# Reshaping an antibody interface against YpqP

The target is the N-terminal part of YpqP, a capsular polysaccharide biosynthesis enzyme from Bacillus.

Target sequence: MPKQQAVELKPFFHDKTVLVTGGTGSIGSQIVKRLLLLTPKEVIVFSKDDSKQYVMKQKYADEKRLSFVLGDVRDYRRVNQVMKGVDIVFHAAALKQVPTCEDHPFEAIQTNLIGGQNVAEAALLQEVTHVINISTDKTVFLDMNDKTNKKKGLF

The site centres on a helix bearing both hydrophobic and basic side chains, together with neighbouring loops and strands. The binder is an antibody Fv.

Starting design: VH: QVQLVQSGAEVRKPGASVTVSCKTSGYTFTDYLIVWVRQAPGQGLEWMGVINPLTGYTYFAQKFKGRVTLTRDTSTSTVFMELSSLRSDDTAIYYCARDGGTALQSLFGLRFGFWGQGTLVTVSS VL: DIVMTQSPLSLPVTPGEAASISCRSSQSLLFIAPLNLLDWYLQKPGQSPQLLIYLASNRATGVPHRFSGSGSGTEFTLKISRVEAEDVGVYYCMQSLDDYTFGQGTKVEIK

Co-folded model of the target and the binder:
């Protein structure tokens, strides 16, 4: 009689609170859409554009797992506050399309550098277990409890 | 081995509904999403929708909203696709396929690696 | 909606020849660098589709090395270095960036 095969698939997002910085952007919103197909406890969109959040709230009006927080990743206090109780962070606020960067180069540099530092520091303070840092050239998966600090590629 | 086995061919009249089942085996049913894709005779592939078998959460292609319902029975590891208000242009082979899991790499990696055998639904007057 | 356009739609080949199938998308499929959310499927006559290539260039398990995928952004290519009789069927590209959209298919047949 065949025994049930033990499936050792870890439900990485199951019952987790997931924060998506830049969650109304082109990449961030697709991450949110995919996360909502899975079993997270909560998905939090953190972004600075209130018009885009409003549109997204209407699109997902019946989604009880989705919440929205207005803020800028350059504001450390705000980042630290929103990370309370968060298990996993997708940092997508630094992901800029080339035309946007060319229009506002100073803001793009500040978002990419200061925002990334704030996310990393707040994640350590709030005991976030995983940070997925999304950049223009690669995605870096960080296990915040891994003492080796080795990068784990998404693919 | 992972298997998706679909129910047999169906014939319906316009305006009726049809239900196609997809029974899974060889893996933990609730760990993976199930999608539905159809193919009209001599035509290409068209995605219809997706269900998360753990929660019952569904999401549908715009073309099929309001006409397609996806449900599941976790005790039998089976997904059901119901298409209502049938028209003659709904005549197609309907496939279930396993999509993504809850692991991080499944979010961005393999798509439809395992397919059912297909179910012909014929809608004729 | 992202539109996927394949060319050619019909590709008669002699066994042992190389074959090349093009797929264009109406929007960039570069999701998170270097990930292009573009897959290739083969549907052999009378069969369900089978995954050949995922993320533009990665062969699925069990797929022969004569199949290769390349491309980025809006332009993608599937190459078969030496077509064999078992390679006949319809090849589809599919984008998974925003919902799922298949190309029209390219029918490869022995001539």
């Amino acid at each position: 009689m065949p025994k049930q095969q033990a499936v050792e698939l870890k439900p990485f997002f199951h019952d987790k609170t997931v924060l998506v910085t830049g969650g109304t952007g082109s990449i961030g919103s697709q991450i949110v859409k995919r996360l909502l197909l899975l079993t997270p406890k909560e998905v939090i969109v953190f972004s600075k554009d209130d018009s885009k959040q409003y549109v997204m709230k209407q699109k997902y009006a019946d989604e009880k797992r989705l919440s929205f927080v207005l803020g800028d990743v350059r504001d450390y206090r705000r980042v630290n506050q929103v990370m309370k109780g968060v298990d996993i962070v997708f940092h997508a606020a630094a992901l800029k399309q080339v035309p946007t960067c060319e229009d506002h180069p100073f803001e793009a540099i500040q978002t990419n550098l200061i925002g990334g530092q704030n996310v990393a520091e707040a994640a350590l303070l709030q005991e976030v277990t995983h940070v997925i840092n999304i950049s223009t050239d690669k995605t870096v998966f960080l296990d915040m409890n891994d003492k080796t600090n080795k990068k784990k590629g998404l693919f | 081995q992972v298997q998706l086995v679909q129910s047999g061919a169906e014939v319906r009249k316009p305006g009726a509904s049809v239900t196609v089942s997809c029974k899974t085996s060889g893996y933990t049913f609730t760990d993976y999403l199930i999608v539905w894709v159809r193919q009209a005779p001599g035509q290409g592939l068209e995605w219809m929708g997706v269900i998360n078998p753990l929660t019952g959460y569904t999401y549908f292609a715009q073309k099929f909203k309001g006409r397609v319902t996806l449900t599941r029975d976790t005790s039998t590891s089976t997904v059901f696709m119901e298409l209502s208000s049938l028209r003659s242009d709904d005549t197609a082979i309907y496939y279930c396929a396993r999509d993504g899991g809850t692991a991080l790499q499944s979010l961005f990696g393999l798509r439809f690696g395992f397919w059912g055998q297909g179910t012909l639904v014929t809608v004729s007057s | 909606d992202i539109v996927m356009t394949q060319s050619p739609l019909s590709l008669p080949v002699t066994p042992g020849e190389a074959a090349s199938i093009s797929c264009r998308s109406s929007q960039s499929l570069l999701f998170i660098a270097p990930l292009n959310l573009l897959d290739w499927y083969l549907q052999k006559p009378g069969q369900s589709p089978q995954l050949l290539i995922y993320l533009a260039s990665n062969r699925a398990t069990g797929v022969p090395h004569r199949f290769s995928g390349s491309g980025s952004g809006t332009e993608f290519t599937l190459k078969i270095s030496r077509v064999e009789a078992e390679d006949v069927g319809v090849y589809y590209c599919m984008q998974s960036l925003d919902d799922y959209t298949f190309g029209q298919g390219t029918k490869v047949e022995i001539k």

Heavy- and light-chain residues carry the prefixes H: and L:, target residues carry none, and numbering is sequential along each chain. Every structure is modelled, and every binding outcome is a prediction drawn from the modelled interface, not a measurement. Each variant is built on and compared with the best design so far, the incumbent.

## 1. L:Phe31 to Val

In CDR-L1, L:Phe31 rests against Ile27, Gln30 and Ile31. Swapping it for Val is predicted to weaken binding greatly. No reliable pose emerges, perhaps because in this setting nothing makes up for the lost ring.

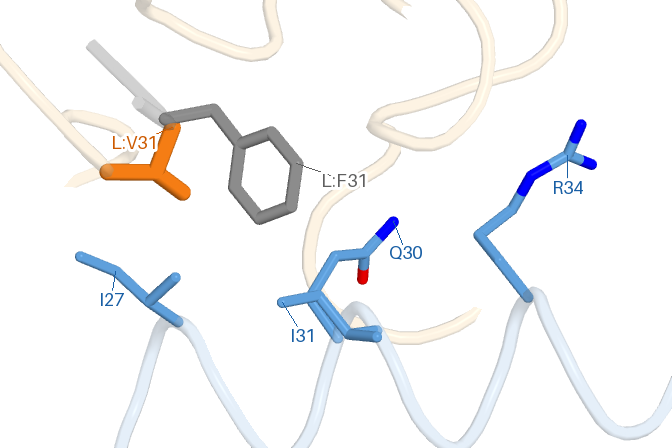
L:Phe31 to Val beside Ile27, Gln30 and Ile31, with the old side chain gray, the new one orange and target residues blue. Each close-up shows one of several predicted models, with close polar atoms joined by dashes; the text counts only contacts that most of the models share.

## 2. H:Leu33 to Trp and L:Leu97 to Phe

H:Leu33 in CDR-H1 contacts Leu37, while L:Leu97 in CDR-L3 hydrogen-bonds through its backbone to Arg34. Computed binding goes down with these swaps. H:Trp33 hydrogen-bonds to the Leu37 backbone and adds Leu38, while L:Phe97 meets Ile27 and Gln30 but loses the Arg34 bond. That loss may outweigh the added packing.

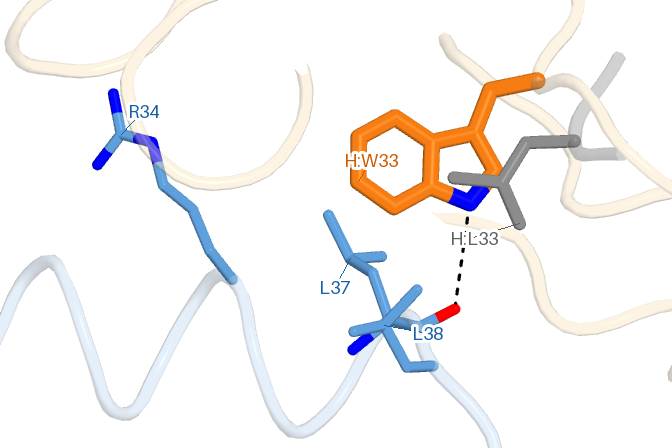
H:Leu33 to Trp near Arg34, Leu37 and Leu38.

## 3. H:Thr28 to Met and H:Tyr57 to Ile

H:Thr28 in CDR-H1 has no lasting target contact, whereas H:Tyr57 in CDR-H2 lies on Leu36 and Leu37. The pair is expected to reduce affinity, and the placement becomes uncertain. Losing the broad aromatic face is the likelier cause, though neither swap is tested alone.

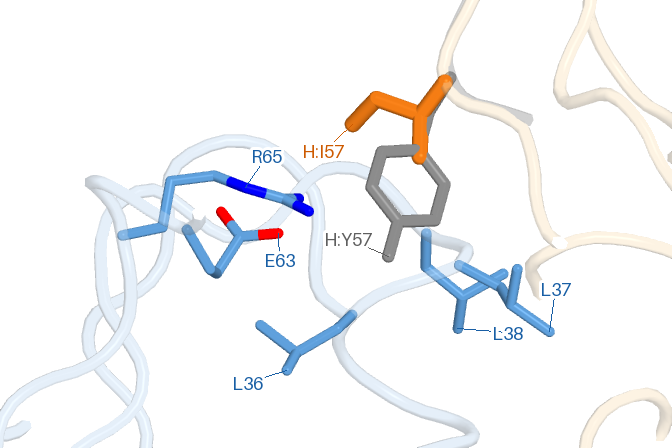
H:Tyr57 to Ile near Leu36, Leu37 and Arg65.

## 4. H:Gly101 to Asp and H:Leu107 to Tyr

Within CDR-H3, H:Gly101 grazes Leu38 and H:Leu107 nestles against Phe13, Arg34 and Phe90. The predicted effect is negative. In a shifted pose, H:Asp101 finds no steady partner and H:Tyr107 lies on Leu9 and Phe141. L:Ile32 gains Ile31, but H:Leu104 loses Phe13 and Phe141, suggesting that the larger ring may crowd its neighbour.

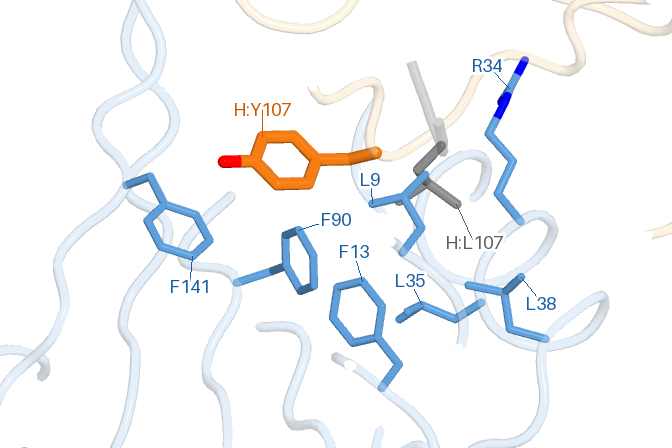
H:Leu107 to Tyr among Leu9, Phe13, Arg34, Phe90 and Phe141.

## 5. H:Phe108 to Trp and L:Leu97 to Asp

H:Phe108 in CDR-H3 contacts Leu154, and L:Leu97 makes its backbone bond to Arg34. Together the swaps are predicted to destabilize the complex severely. Without a dependable pose, excess bulk at H:108 cannot be distinguished from an unfavourable charge at L:97.

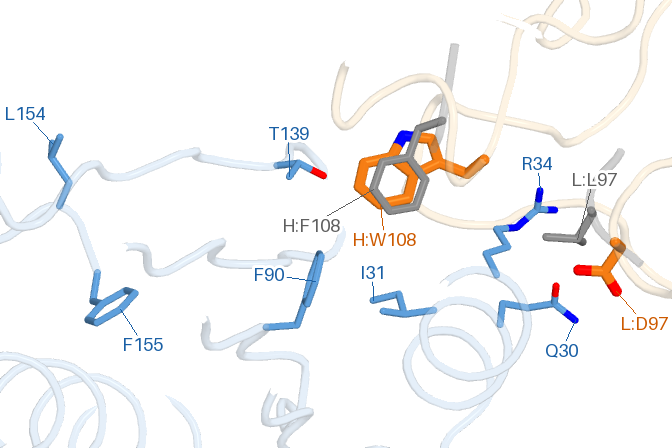
H:Phe108 to Trp and L:Leu97 to Asp around Gln30, Arg34 and Leu154.

## 6. L:Ala33 to Ile and L:Asp98 to Gly

L:Ala33 in CDR-L1 sits against Asp137, and L:Asp98 in CDR-L3 forms a salt bridge with Lys33. This variant is predicted to weaken binding. Its pose is unresolved; Ile may be too bulky beside Asp137, or Gly may loosen CDR-L3.

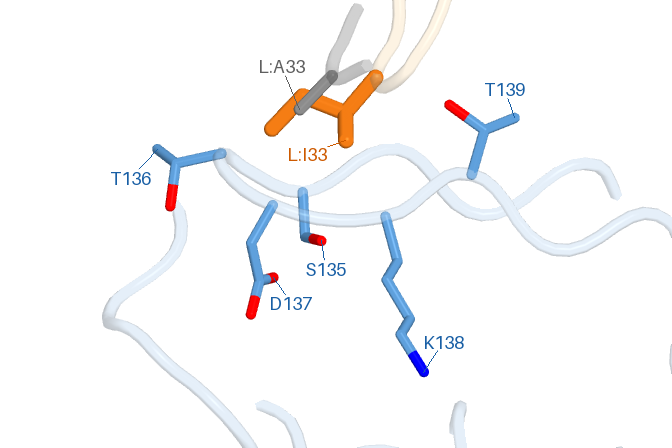
L:Ala33 to Ile beside Thr136, Asp137 and Thr139.

## 7. H:Gln105 to Glu

H:Gln105 in CDR-H3 only brushes Leu154 and Phe155. With Glu, computed binding is essentially unchanged, and the incumbent stays. H:Glu105 makes no persistent contact, while H:Tyr57 picks up Arg65. A position this peripheral apparently tolerates a charge.

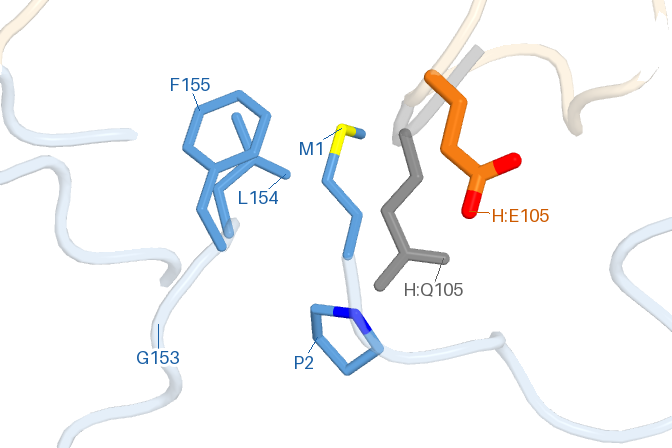
H:Gln105 to Glu near Leu154 and Phe155.

## 8. L:Asp98 to Phe

This swap replaces the acid paired with Lys33 by an aromatic ring. The predicted effect is neutral, and the swap is not kept. L:Phe98 scarcely reaches Gln30, so the salt bridge seems dispensable, as exposed ion pairs often are. Its loss alone is therefore unlikely to explain variant 6.

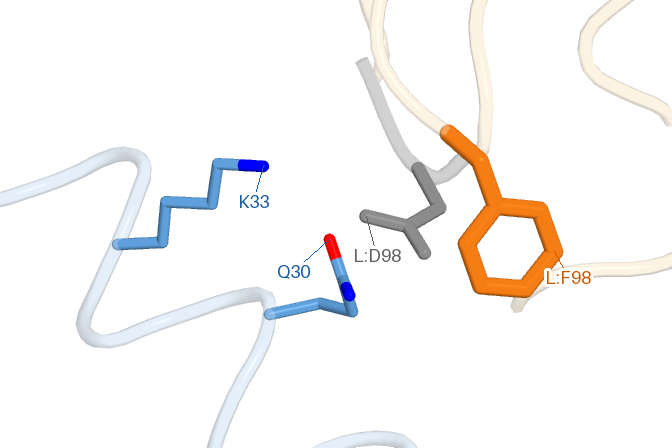
L:Asp98 to Phe near Gln30 and Lys33.

## 9. H:Thr55 to Ser

H:Thr55 in CDR-H2 makes glancing contact with Thr39. Ser is expected to enhance affinity, and this variant becomes the incumbent. H:Ser55 settles against Thr39, H:Leu54 gains His14 and H:Tyr57 gains Arg65. Removing a methyl group plausibly lets the loop approach more closely.

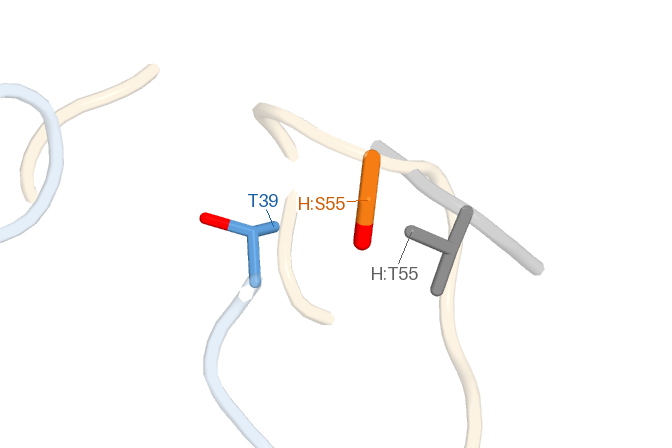
H:Thr55 to Ser beside Thr39.

## 10. H:Gln105 to Glu and L:Phe31 to Val

In the incumbent, H:Gln105 contacts Phe155 and L:Phe31 covers Ile27 and Gln30. The combination is predicted to strengthen binding, and both swaps are carried forward. H:Glu105 has no steady contact, while L:Val31 retains Ile27 and Gln30 and adds a backbone hydrogen bond to Ser26.

The pose moves: H:Leu33 gains Leu37, H:Phe108 gains Ile27 and L:Ile32 gains Thr136, while H:Tyr59 leaves Lys33 and H:Leu104 leaves Phe12 and Phe13. H:Phe108 may now supply packing that Val cannot. Neither swap helps alone in the starting design, so the predicted gain seems to depend on their pairing, on H:Ser55, or on both.

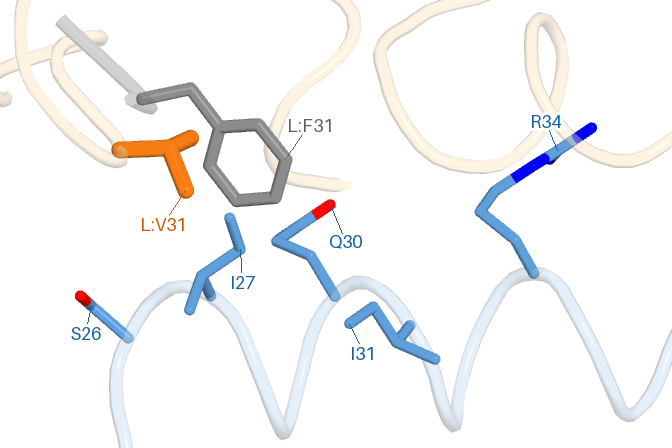
L:Phe31 to Val beside Ser26, Ile27 and Gln30.

## 11. H:Tyr32 to Phe and L:Asp99 to Gly

H:Tyr32 in CDR-H1 leans on Lys10, and L:Asp99 in CDR-L3 now lies just within reach of Lys33. Computed binding goes down sharply. No trustworthy pose remains, and these modest contacts do not explain so large a loss.

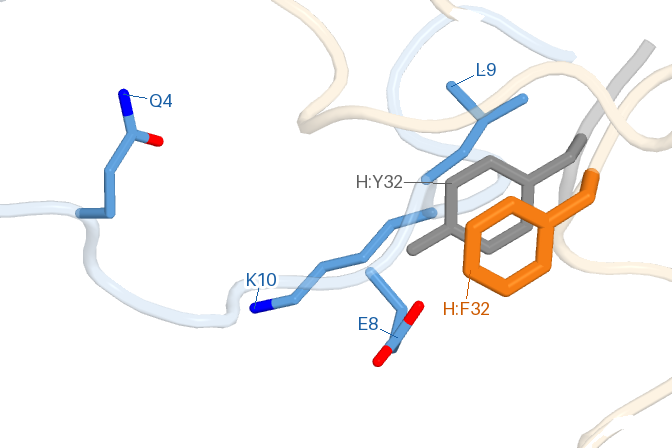
H:Tyr32 to Phe near Glu8, Leu9 and Lys10.

## 12. H:Tyr57 to Asp and H:Leu104 to Gln

H:Tyr57 spans Leu37, Thr39 and Arg65, while H:Leu104 in CDR-H3 lightly touches Phe90, Ile132 and Leu154. The predicted effect is strongly negative, with no settled pose. Both swaps put polar groups against largely hydrophobic surfaces, where shedding water is probably costly.

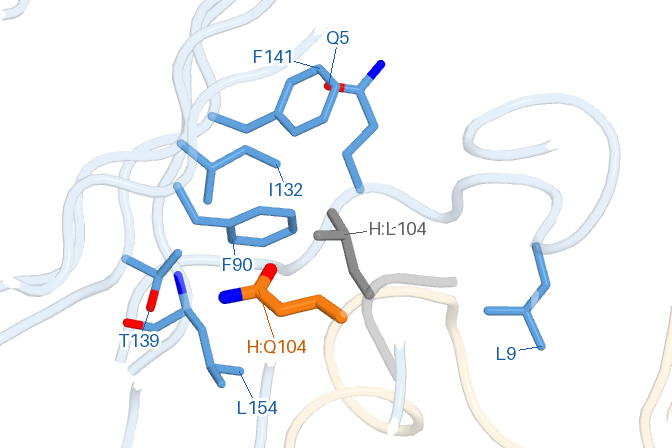
H:Leu104 to Gln near Phe90, Ile132, Phe141 and Leu154.

## 13. H:Ser106 to Glu and L:Leu97 to Lys

H:Ser106 in CDR-H3 makes a backbone hydrogen bond to Arg34. L:Leu97 bonds through its backbone to Gln30 and Lys33 and also packs against Gln30. The swaps are predicted to stabilize the complex, and both enter the incumbent.

L:Lys97 preserves the backbone bonds, whereas H:Glu106 gives up Arg34 and merely skims Lys10. As the pose adjusts, H:Thr102 meets Pro11 and forms a backbone-to-backbone hydrogen bond with Phe12, and H:Ala103 contacts Lys10. The benefit probably comes from this reseating of CDR-H3, though neither swap can be credited individually.

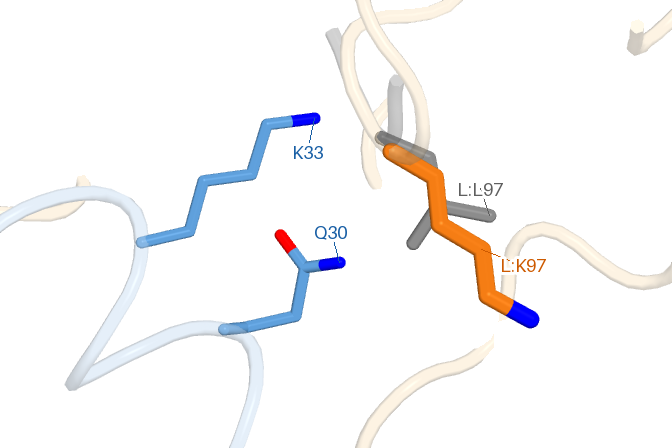
L:Leu97 to Lys beside Gln30 and Lys33.

## 14. H:Asn52 to Ser and H:Leu107 to Met

H:Asn52 in CDR-H2 hydrogen-bonds to the Leu37 backbone, and H:Leu107 contacts Ile31, Arg34 and Phe90. This pair is expected to reduce affinity substantially. H:Ser52 keeps the bond and packs against Leu37; H:Met107 adds a backbone bond to Arg34 but loses Phe90.

The binder shifts, with H:Leu54 trading Pro11 for Lys10, H:Ser55 bonding to the Leu37 backbone and H:Tyr59 reaching Lys59. H:Asp31 loses Lys10 and H:Leu33 loses Leu38. The new contacts apparently fail to replace the original fit.

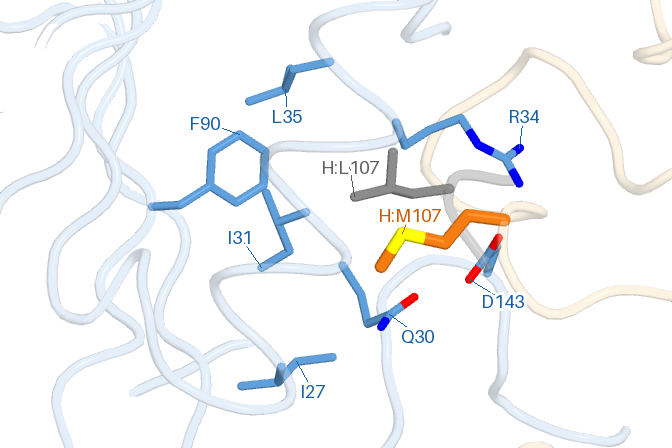
H:Leu107 to Met among Ile31, Arg34 and Phe90.

## What the target favours

Variant 13 is the best design overall, with a confidently modelled interface and much stronger predicted binding than the start. It carries H:Thr55 to Ser, H:Gln105 to Glu, H:Ser106 to Glu, L:Phe31 to Val and L:Leu97 to Lys.

Final design: VH: QVQLVQSGAEVRKPGASVTVSCKTSGYTFTDYLIVWVRQAPGQGLEWMGVINPLSGYTYFAQKFKGRVTLTRDTSTSTVFMELSSLRSDDTAIYYCARDGGTALEELFGLRFGFWGQGTLVTVSS VL: DIVMTQSPLSLPVTPGEAASISCRSSQSLLVIAPLNLLDWYLQKPGQSPQLLIYLASNRATGVPHRFSGSGSGTEFTLKISRVEAEDVGVYYCMQSKDDYTFGQGTKVEIK

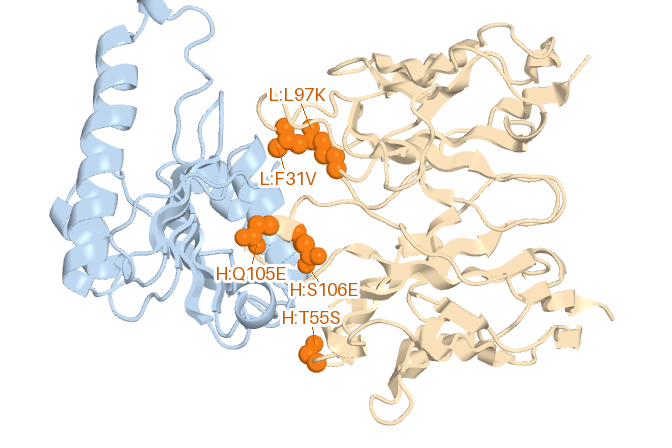
The final complex, with the target pale blue, the binder pale orange and side chains that differ from the start as orange spheres.

The predictions favour a hydrophobic CDR-H3, with H:Leu104 against Phe12, Phe13, Phe90, Ile132 and Phe141, and H:Leu107 and H:Phe108 against Ile31 and Arg34. Around Leu37 they favour aliphatic H:Leu33, aromatic H:Tyr57 and the hydrogen bond from H:Asn52, with a small Ser at H:55 beside Thr39. Backbone hydrogen bonds from H:Thr102, L:Val31, L:Ser96 and L:Lys97 appear to matter more than a salt bridge to Lys33. Charge is accommodated at the peripheral H:105 and H:106, while Val at L:31 is favoured only in the company of other swaps.

The models argue against larger rings at H:33, H:107 or H:108, Met at H:107, a polar residue at H:104, removal of the H:57 ring, and Gly at L:98 or L:99. These cautions all come from paired swaps, so the contribution of each position remains an inference.